A minibinder against methylated-DNA--protein-cysteine methyltransferase

The target was methylated-DNA--protein-cysteine methyltransferase from Eubacteriales, possibly a single domain of it.

Target sequence: MTKREAATIFNKKKCMAGTPVGELELVEDGKGICSLSFGASSENGDVPEEETELLLEAKRQLLEYFAGERKQFELPLSLHGTEFQMRDWEALLAIPYGETRSYGEIAAAIGCPKGSRAVGMANRSNPVAIIVPCHRVIGADGSLTGYAGKNKALDIKAYLLKLEGVKL

Starting binder sequence: SPPPVAEELKAIIEKLKEIIKELREAKKTGDKKYKRDARRYLKKQFKKAKQRYIEIAIDEDEEDEEIIDEIEALFEEIDDLLEEMDEQ

Computed backbone of the complex, before any changes:
Amino acid sequence: MTKREAATIFNKKKCMAGTPVGELELVEDGKGICSLSFGASSENGDVPEEETELLLEAKRQLLEYFAGERKQFELPLSLHGTEFQMRDWEALLAIPYGETRSYGEIAAAIGCPKGSRAVGMANRSNPVAIIVPCHRVIGADGSLTGYAGKNKALDIKAYLLKLEGVKL
Amino acid sequence: SPPPVAEELKAIIEKLKEIIKELREAKKTGDKKYKRDARRYLKKQFKKAKQRYIEIAIDEDEEDEEIIDEIEALFEEIDDLLEEMDEQ
Repeated sequence: MTKREAATIFNKKKCMAGTPVGELELVEDGKGICSLSFGASSENGDVPEEETELLLEAKRQLLEYFAGERKQFELPLSLHGTEFQMRDWEALLAIPYGETRSYGEIAAAIGCPKGSRAVGMANRSNPVAIIVPCHRVIGADGSLTGYAGKNKALDIKAYLLKLEGVKL
Repeated sequence: SPPPVAEELKAIIEKLKEIIKELREAKKTGDKKYKRDARRYLKKQFKKAKQRYIEIAIDEDEEDEEIIDEIEALFEEIDDLLEEMDEQ
């Protein structure tokens, strides 16, 4: 175990949030929300379960979002990735509730107009699903492929877009 | 001189295939600690390969689409294996 990995584990806390799309696992690292995933992950098995003030606030905002009462998240995020990944995730955060963008539109917006496939891969690496709204990126033909890499995840993506008022 | 983009993509393919092979071998073991440690290590190797692919894919206009399609298929296979191994 590296020194960075050991320090990360000691600073992290996690909790679960029950939602219409199932249990969500939230993780924070003392600086902000650093992970949101669908279901518990064995990767976080050593992270202590504790409902910190930040995790409770994140859970509250998620429940408001699923109730249709919240359109913007107001939470500190602690995101780590390559320079391209960070640019992509920042561009995702700029997509308004109820709107969509194509992979090509995001690629152009971040200065890499040929990088639609790279945007798709960066979206798959999104550490904080829903709050960083990768579900708002769809194919130029309207297809939902590419969200989390699974058919089950496509049902969740469709649910989130429908919740936000997007016609599919 | 730096290797051509196609050679770098083929190197990524070979790394991804090695990761799949090692994941499949680890999945067969009844040793839970070994399986968990192998999954964790191989997931880190997969993350590095994905990051390398993203760096290359920014300028992929002249790439053989079959090579790109193969890489993306291997990504999906690794995602599936990692999720299957995450099941208790």

All structures and effects on binding described here came from computation, not from experiment.

1. Ile68→Tyr, in the binder's third helix, was predicted to bind better than the starting design. The starting binder could not be placed on the target with confidence, whereas this variant settled with Tyr68 against the target's Arg117. An aromatic ring offers a broad face to arginine's flat, positively charged end, which may have helped anchor the binder. This variant became the template, the design on which further replacements were made.

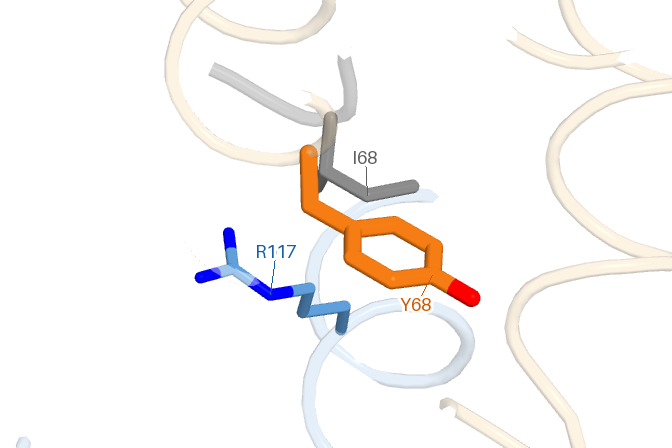
Ile68→Tyr is shown beside target Arg117, with the old side chain in gray, the new one in orange and the target's residues in blue. Each close-up shows one of several predicted models, with close polar atoms joined by dashes; the text follows the consensus of the predictions, so the two can differ.

2. Lys44→Arg, in the second helix, left predicted binding about the same. Neither side chain made lasting contact with the target, and the positive charge was conserved. Elsewhere, the binder's Glu72 stopped resting against target Arg117, at no evident cost. The template kept Lys44.

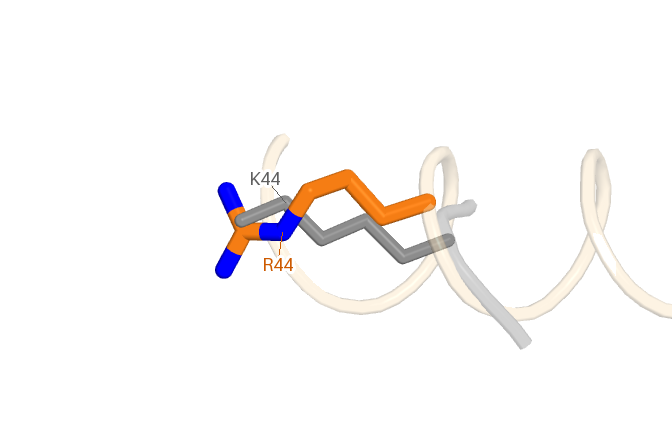
Lys44→Arg is shown, with no target residue close enough to draw.

3. Asp79→Glu, in the third helix, was expected neither to help nor to hurt. Both acids formed a salt bridge with the target's Arg124, suggesting that this pairing could tolerate an extra methylene group. A new salt bridge between binder Glu83 and target Lys150 brought no clear benefit, and Asp79 stayed.

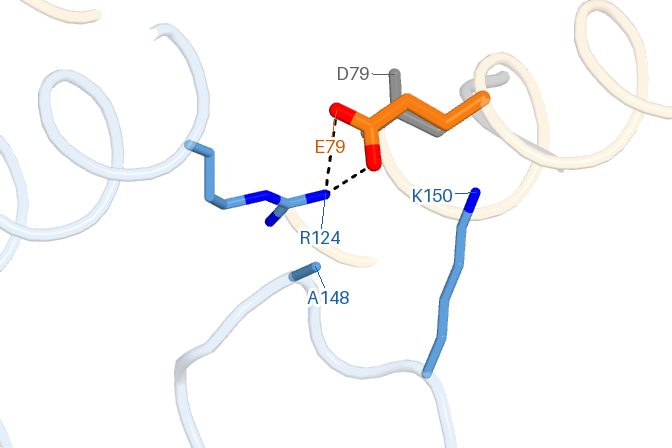
Asp79→Glu is shown with target Arg124, Ala148 and Lys150.

4. Arg39→Gln in the second helix, together with Glu76→Gln in the third, made little difference to predicted binding. Arg39 had only grazed the target's Ser42, and Gln39 had no persistent partner. Glu76 had brushed target Arg124, Gly149 and Lys150, while Gln76 made a hydrogen bond to Arg124. The binder's Lys43 also traded a salt bridge with target Glu43 for a hydrogen bond to Ser42. These small gains and losses may have cancelled out, and neither replacement was kept.

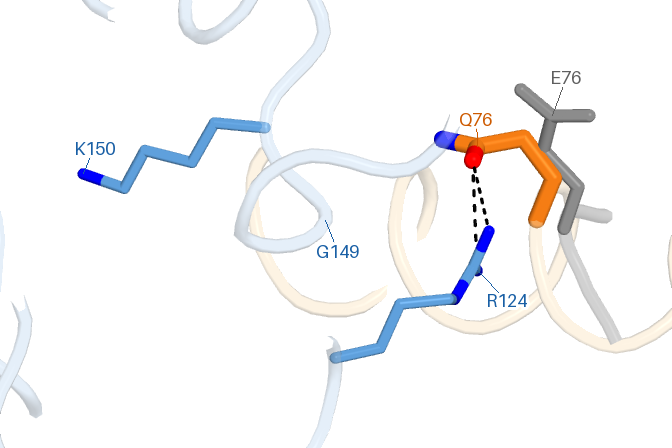
Glu76→Gln is shown with target Arg124, Gly149 and Lys150.

5. The variant with Ile58→Tyr and Glu65→Gln was predicted to bind worse. In the template, Ile58 at the end of the second helix lay against the target's Phe84 and Cys112, and its backbone was hydrogen-bonded to that of target Gly115. Glu65, in the third helix, formed a salt bridge with target Arg117. The variant could no longer be positioned reliably at all. Tyrosine may have been too bulky for its site, or neutral glutamine may have given up an important attraction, but the two effects could not be separated. The template was unchanged.

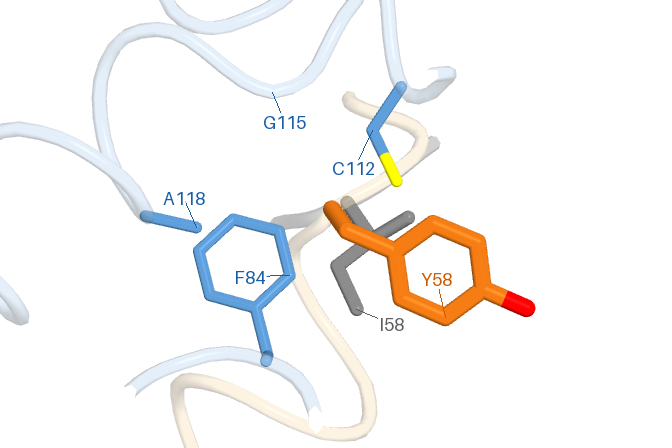
Ile58→Tyr is shown with target Phe84, Cys112, Gly115 and Ala118.

6. Lys50→Gln and Ile58→Met, both in the second helix, were together expected to help. Lys50 had leaned on the target's Met121, whereas Gln50 only skimmed Met121 and Arg124. Met58 preserved isoleucine's contact with target Phe84 and Cys112, though not the backbone hydrogen bond to Gly115. Elsewhere, binder Ala57 came against target Arg117, and binder Asp59 and Glu83 formed salt bridges with target Lys114 and Lys150, respectively. Flexible methionine may have let the helix seat differently, and removing a positive charge near Arg124 may also have been useful. Neither replacement could be credited alone, and both entered the template.

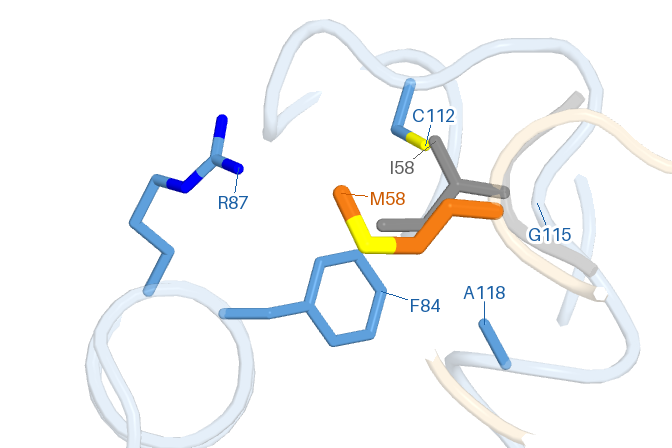
Ile58→Met is shown with target Phe84, Arg87, Cys112, Gly115 and Ala118.

7. With Tyr41→Ala and Lys44→Arg in the second helix, the binder was predicted to bind about as well as before. Position 41 had no regular contact with the target as either residue. In the current template Lys44 formed a salt bridge with the target's Glu5, which Arg44 did not reproduce, so that pairing appeared to be dispensable. Neither replacement was adopted.

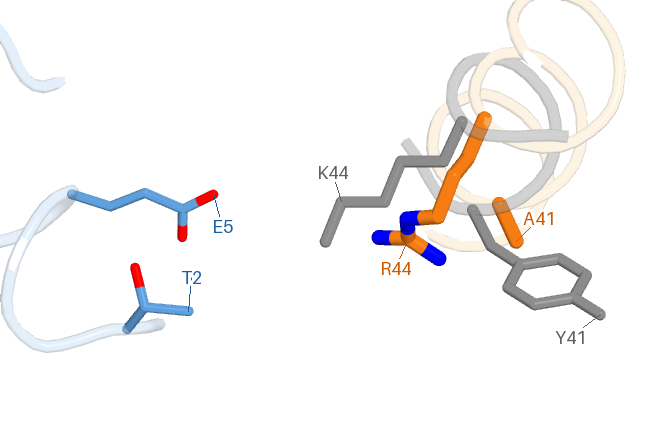
Lys44→Arg and Tyr41→Ala are shown with target Thr2 and Glu5.

8. Tyr68→Pro was expected to hurt. Proline still lay against the target's Arg117, but it has no aromatic face and no backbone NH to maintain helical hydrogen bonding. The losses extended to other binder residues: Met58 left target Cys112, Asp59 lost its salt bridge with Lys114, and Glu60 no longer nestled against Arg117. A disturbance of the third helix had plausibly spread to the preceding loop. Tyr68 was retained.

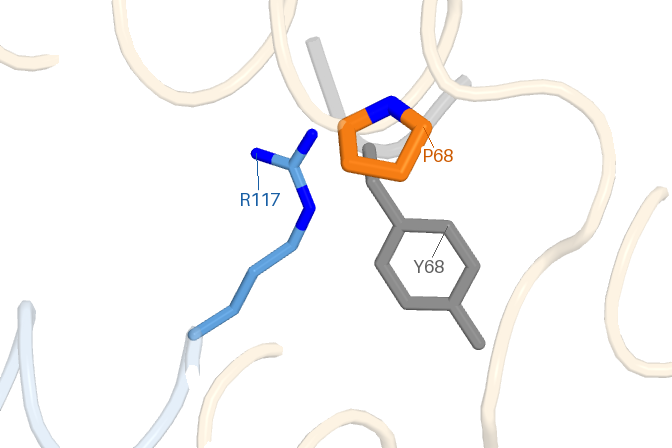
Tyr68→Pro is shown with target Arg117.

9. Gln51→Tyr in the second helix, combined with Asp59→Gln in the following loop, produced no appreciable change in predicted binding. Gln51 had rested on the target's Thr82, and the larger tyrosine reached Gln85 as well. Gln59 made only glancing contact with target Lys114, in place of aspartate's salt bridge. The added surface may have offset the lost charge pair, or neither may have mattered much. The template stayed as it was.

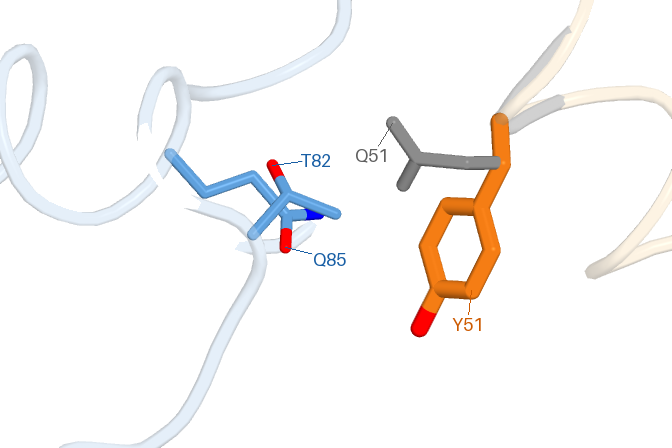
Gln51→Tyr is shown with target Thr82 and Gln85.

10. Pro4→Glu and Glu65→Asp gave a variant that was predicted to bind better. Position 4, in the first helix, did not engage the target before or after. Asp65 kept the salt bridge with target Arg117 using a shorter side chain. In the binder's loop, Glu60 gained hydrogen bonds to the backbone of target Lys114 and Arg117, while binder Arg39 lost a salt bridge with target Glu43. The shorter acid may have drawn the loop closer, although a contribution from Glu4 could not be excluded. This variant became the template.

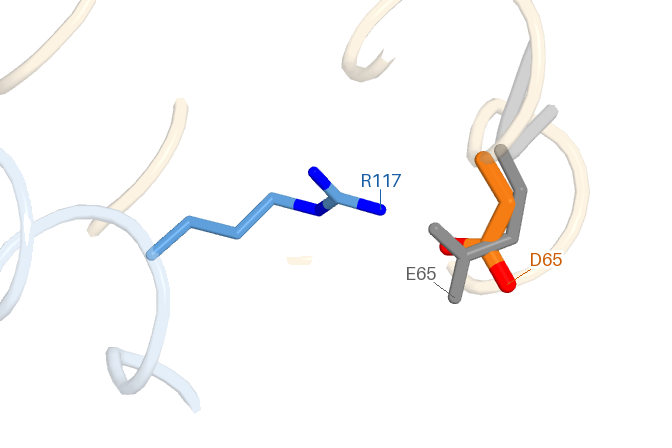
Glu65→Asp is shown with target Arg117.

11. Tyr68→Arg was predicted to bind worse. The new side chain lay along the target's Arg117, as tyrosine had, but it brought two positive charges close together. Repulsion and the loss of the ring were the likely causes. As with proline, simply touching Arg117 did not appear to be enough, and the template kept Tyr68.

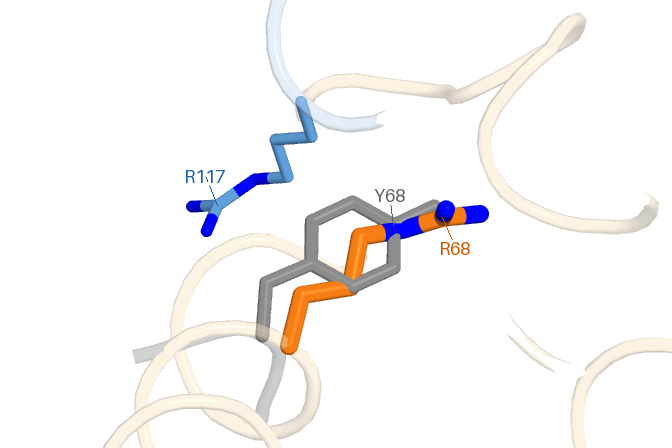
Tyr68→Arg is shown with target Arg117.

12. Gln51→Ala was expected to help. Glutamine had sat against the target's Thr82, which alanine scarcely reached, and no new contact accounted for the gain. Alanine favors helices and has no flexible polar group to immobilize or strip of water, so the benefit may have been indirect. The broader contact made by tyrosine, in a paired variant, had shown no such gain. Ala51 joined the template.

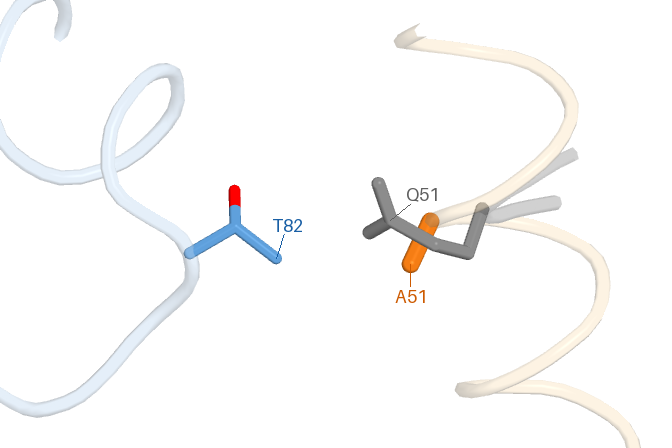
Gln51→Ala is shown with target Thr82.

13. Asp65→Ala with Asp69→Trp, both in the third helix, was expected to hurt badly. Each aspartate had formed a salt bridge with the target's Arg117. Ala65 fell out of contact, Trp69 reached the arginine only marginally, and binder Glu60 lost its backbone hydrogen bond with target Lys114. The result suggested that negative charge around Arg117 was important and that a large ring at position 69 was no substitute, though it did not show which replacement cost more. Both aspartates were kept.

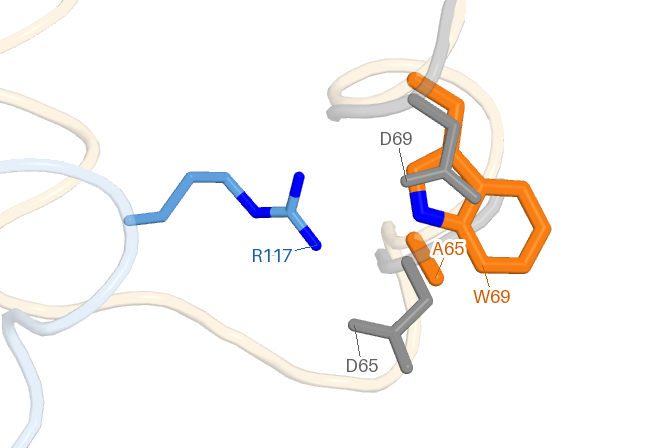
Asp69→Trp and Asp65→Ala are shown with target Arg117.

14. Asp59→Pro, in the loop between the second and third helices, was predicted to bind far worse. The salt bridge with the target's Lys114 disappeared, and proline found no other partner. Binder Ala57 also came away from target Arg117 and Ala118, and Glu60 lost its backbone hydrogen bond with Lys114. A new contact between binder Arg36 and target Ser42 did not compensate. Glutamine at position 59 had been tolerated alongside Gln51→Tyr, so proline's restricted backbone was a likelier cause than the missing charge alone. Asp59 remained in the template.

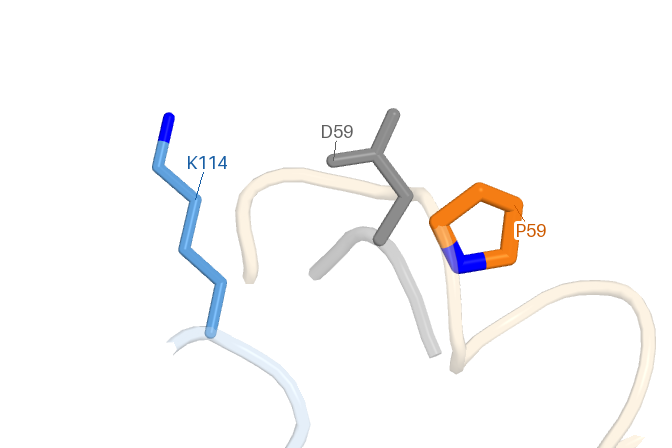
Asp59→Pro is shown with target Lys114.

15. For Arg39→Tyr, the prediction was better binding. In this template Arg39 had made a hydrogen bond to the target's Ser42. Tyrosine instead lay across Ser42 and Glu43, and the neighboring binder residue Arg40 also came to rest against Glu43. The ring probably gave this target loop a broader, firmer surface than arginine or the glutamine tried earlier. Tyr39 was taken into the template.

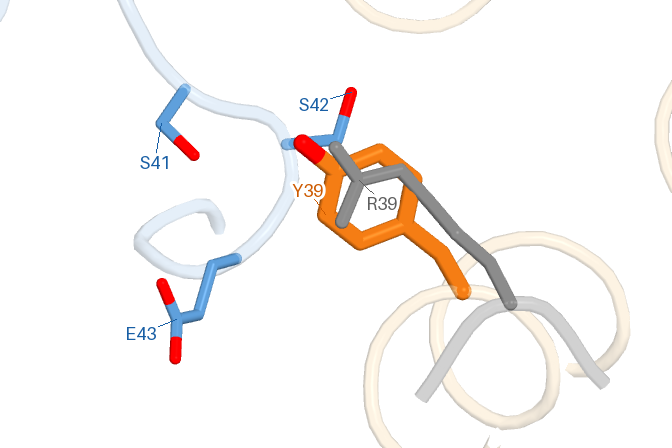
Arg39→Tyr is shown with target Ser41, Ser42 and Glu43.

16. Lys33→Arg, in the second helix, had essentially no effect on predicted binding. Neither side chain held a contact with the target, and the charge was unchanged, so the template kept Lys33.

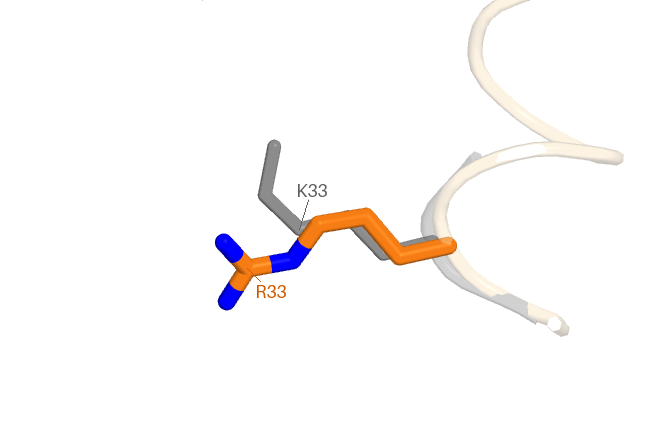
Lys33→Arg is shown, with no target residue near enough to draw.

The best design was variant 15, which carried Pro4→Glu, Arg39→Tyr, Lys50→Gln, Gln51→Ala, Ile58→Met, Glu65→Asp and Ile68→Tyr. It was predicted to bind far better than the starting design, and its interface was modelled with confidence.

Final binder sequence: SPPEVAEELKAIIEKLKEIIKELREAKKTGDKKYKRDAYRYLKKQFKKAQARYIEIAMDEDEEDDEIYDEIEALFEEIDDLLEEMDEQ

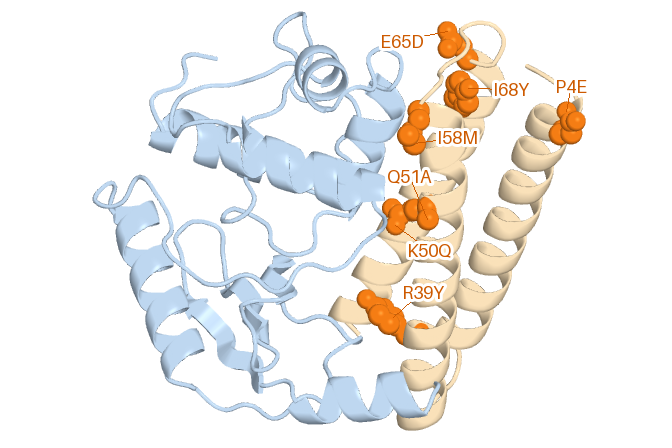
The final complex is shown with the target in pale blue, the binder in pale orange and the side chains that differ from the start as orange spheres.

Above all, the predictions favored a binder that surrounded the target's Arg117 with an aromatic ring at position 68 and acids at 60, 65, 69 and 72. Beside this cluster, the binder's Ala57 lay against target Arg117 and Ala118, while its loop met Lys114 through the Asp59 side chain and the Glu60 backbone. A largely nonpolar patch adjoined it, with binder Ile54 and Met58 on target Phe84, and binder Gln50, Tyr53, Ile54 and Phe75 around target Met121. Methionine appeared to suit position 58, and a small side chain was preferred at 51.

Farther out, the modelled binder presented Tyr39 to the target's Ser42 and Glu43, and the basic residues Arg36, Arg40, Lys43 and Lys47 to the acidic loop bearing Glu43 and Asp46. Binder Met85 and Asp86 added hydrogen bonds to target Ser42, and Asp79 paired with target Arg124, where glutamate served about equally well. Several of these positions, including 53, 54 and 75, were never varied, so their roles were inferred from the structure alone.

The predictions disfavored proline at binder positions 59 and 68, positive charge at 68, and removal of the acids at 65 and 69 together. Tyrosine at 58 combined with a neutral residue at 65 also fared poorly. Exchanging lysine for arginine at 33 or 44 offered no predicted advantage.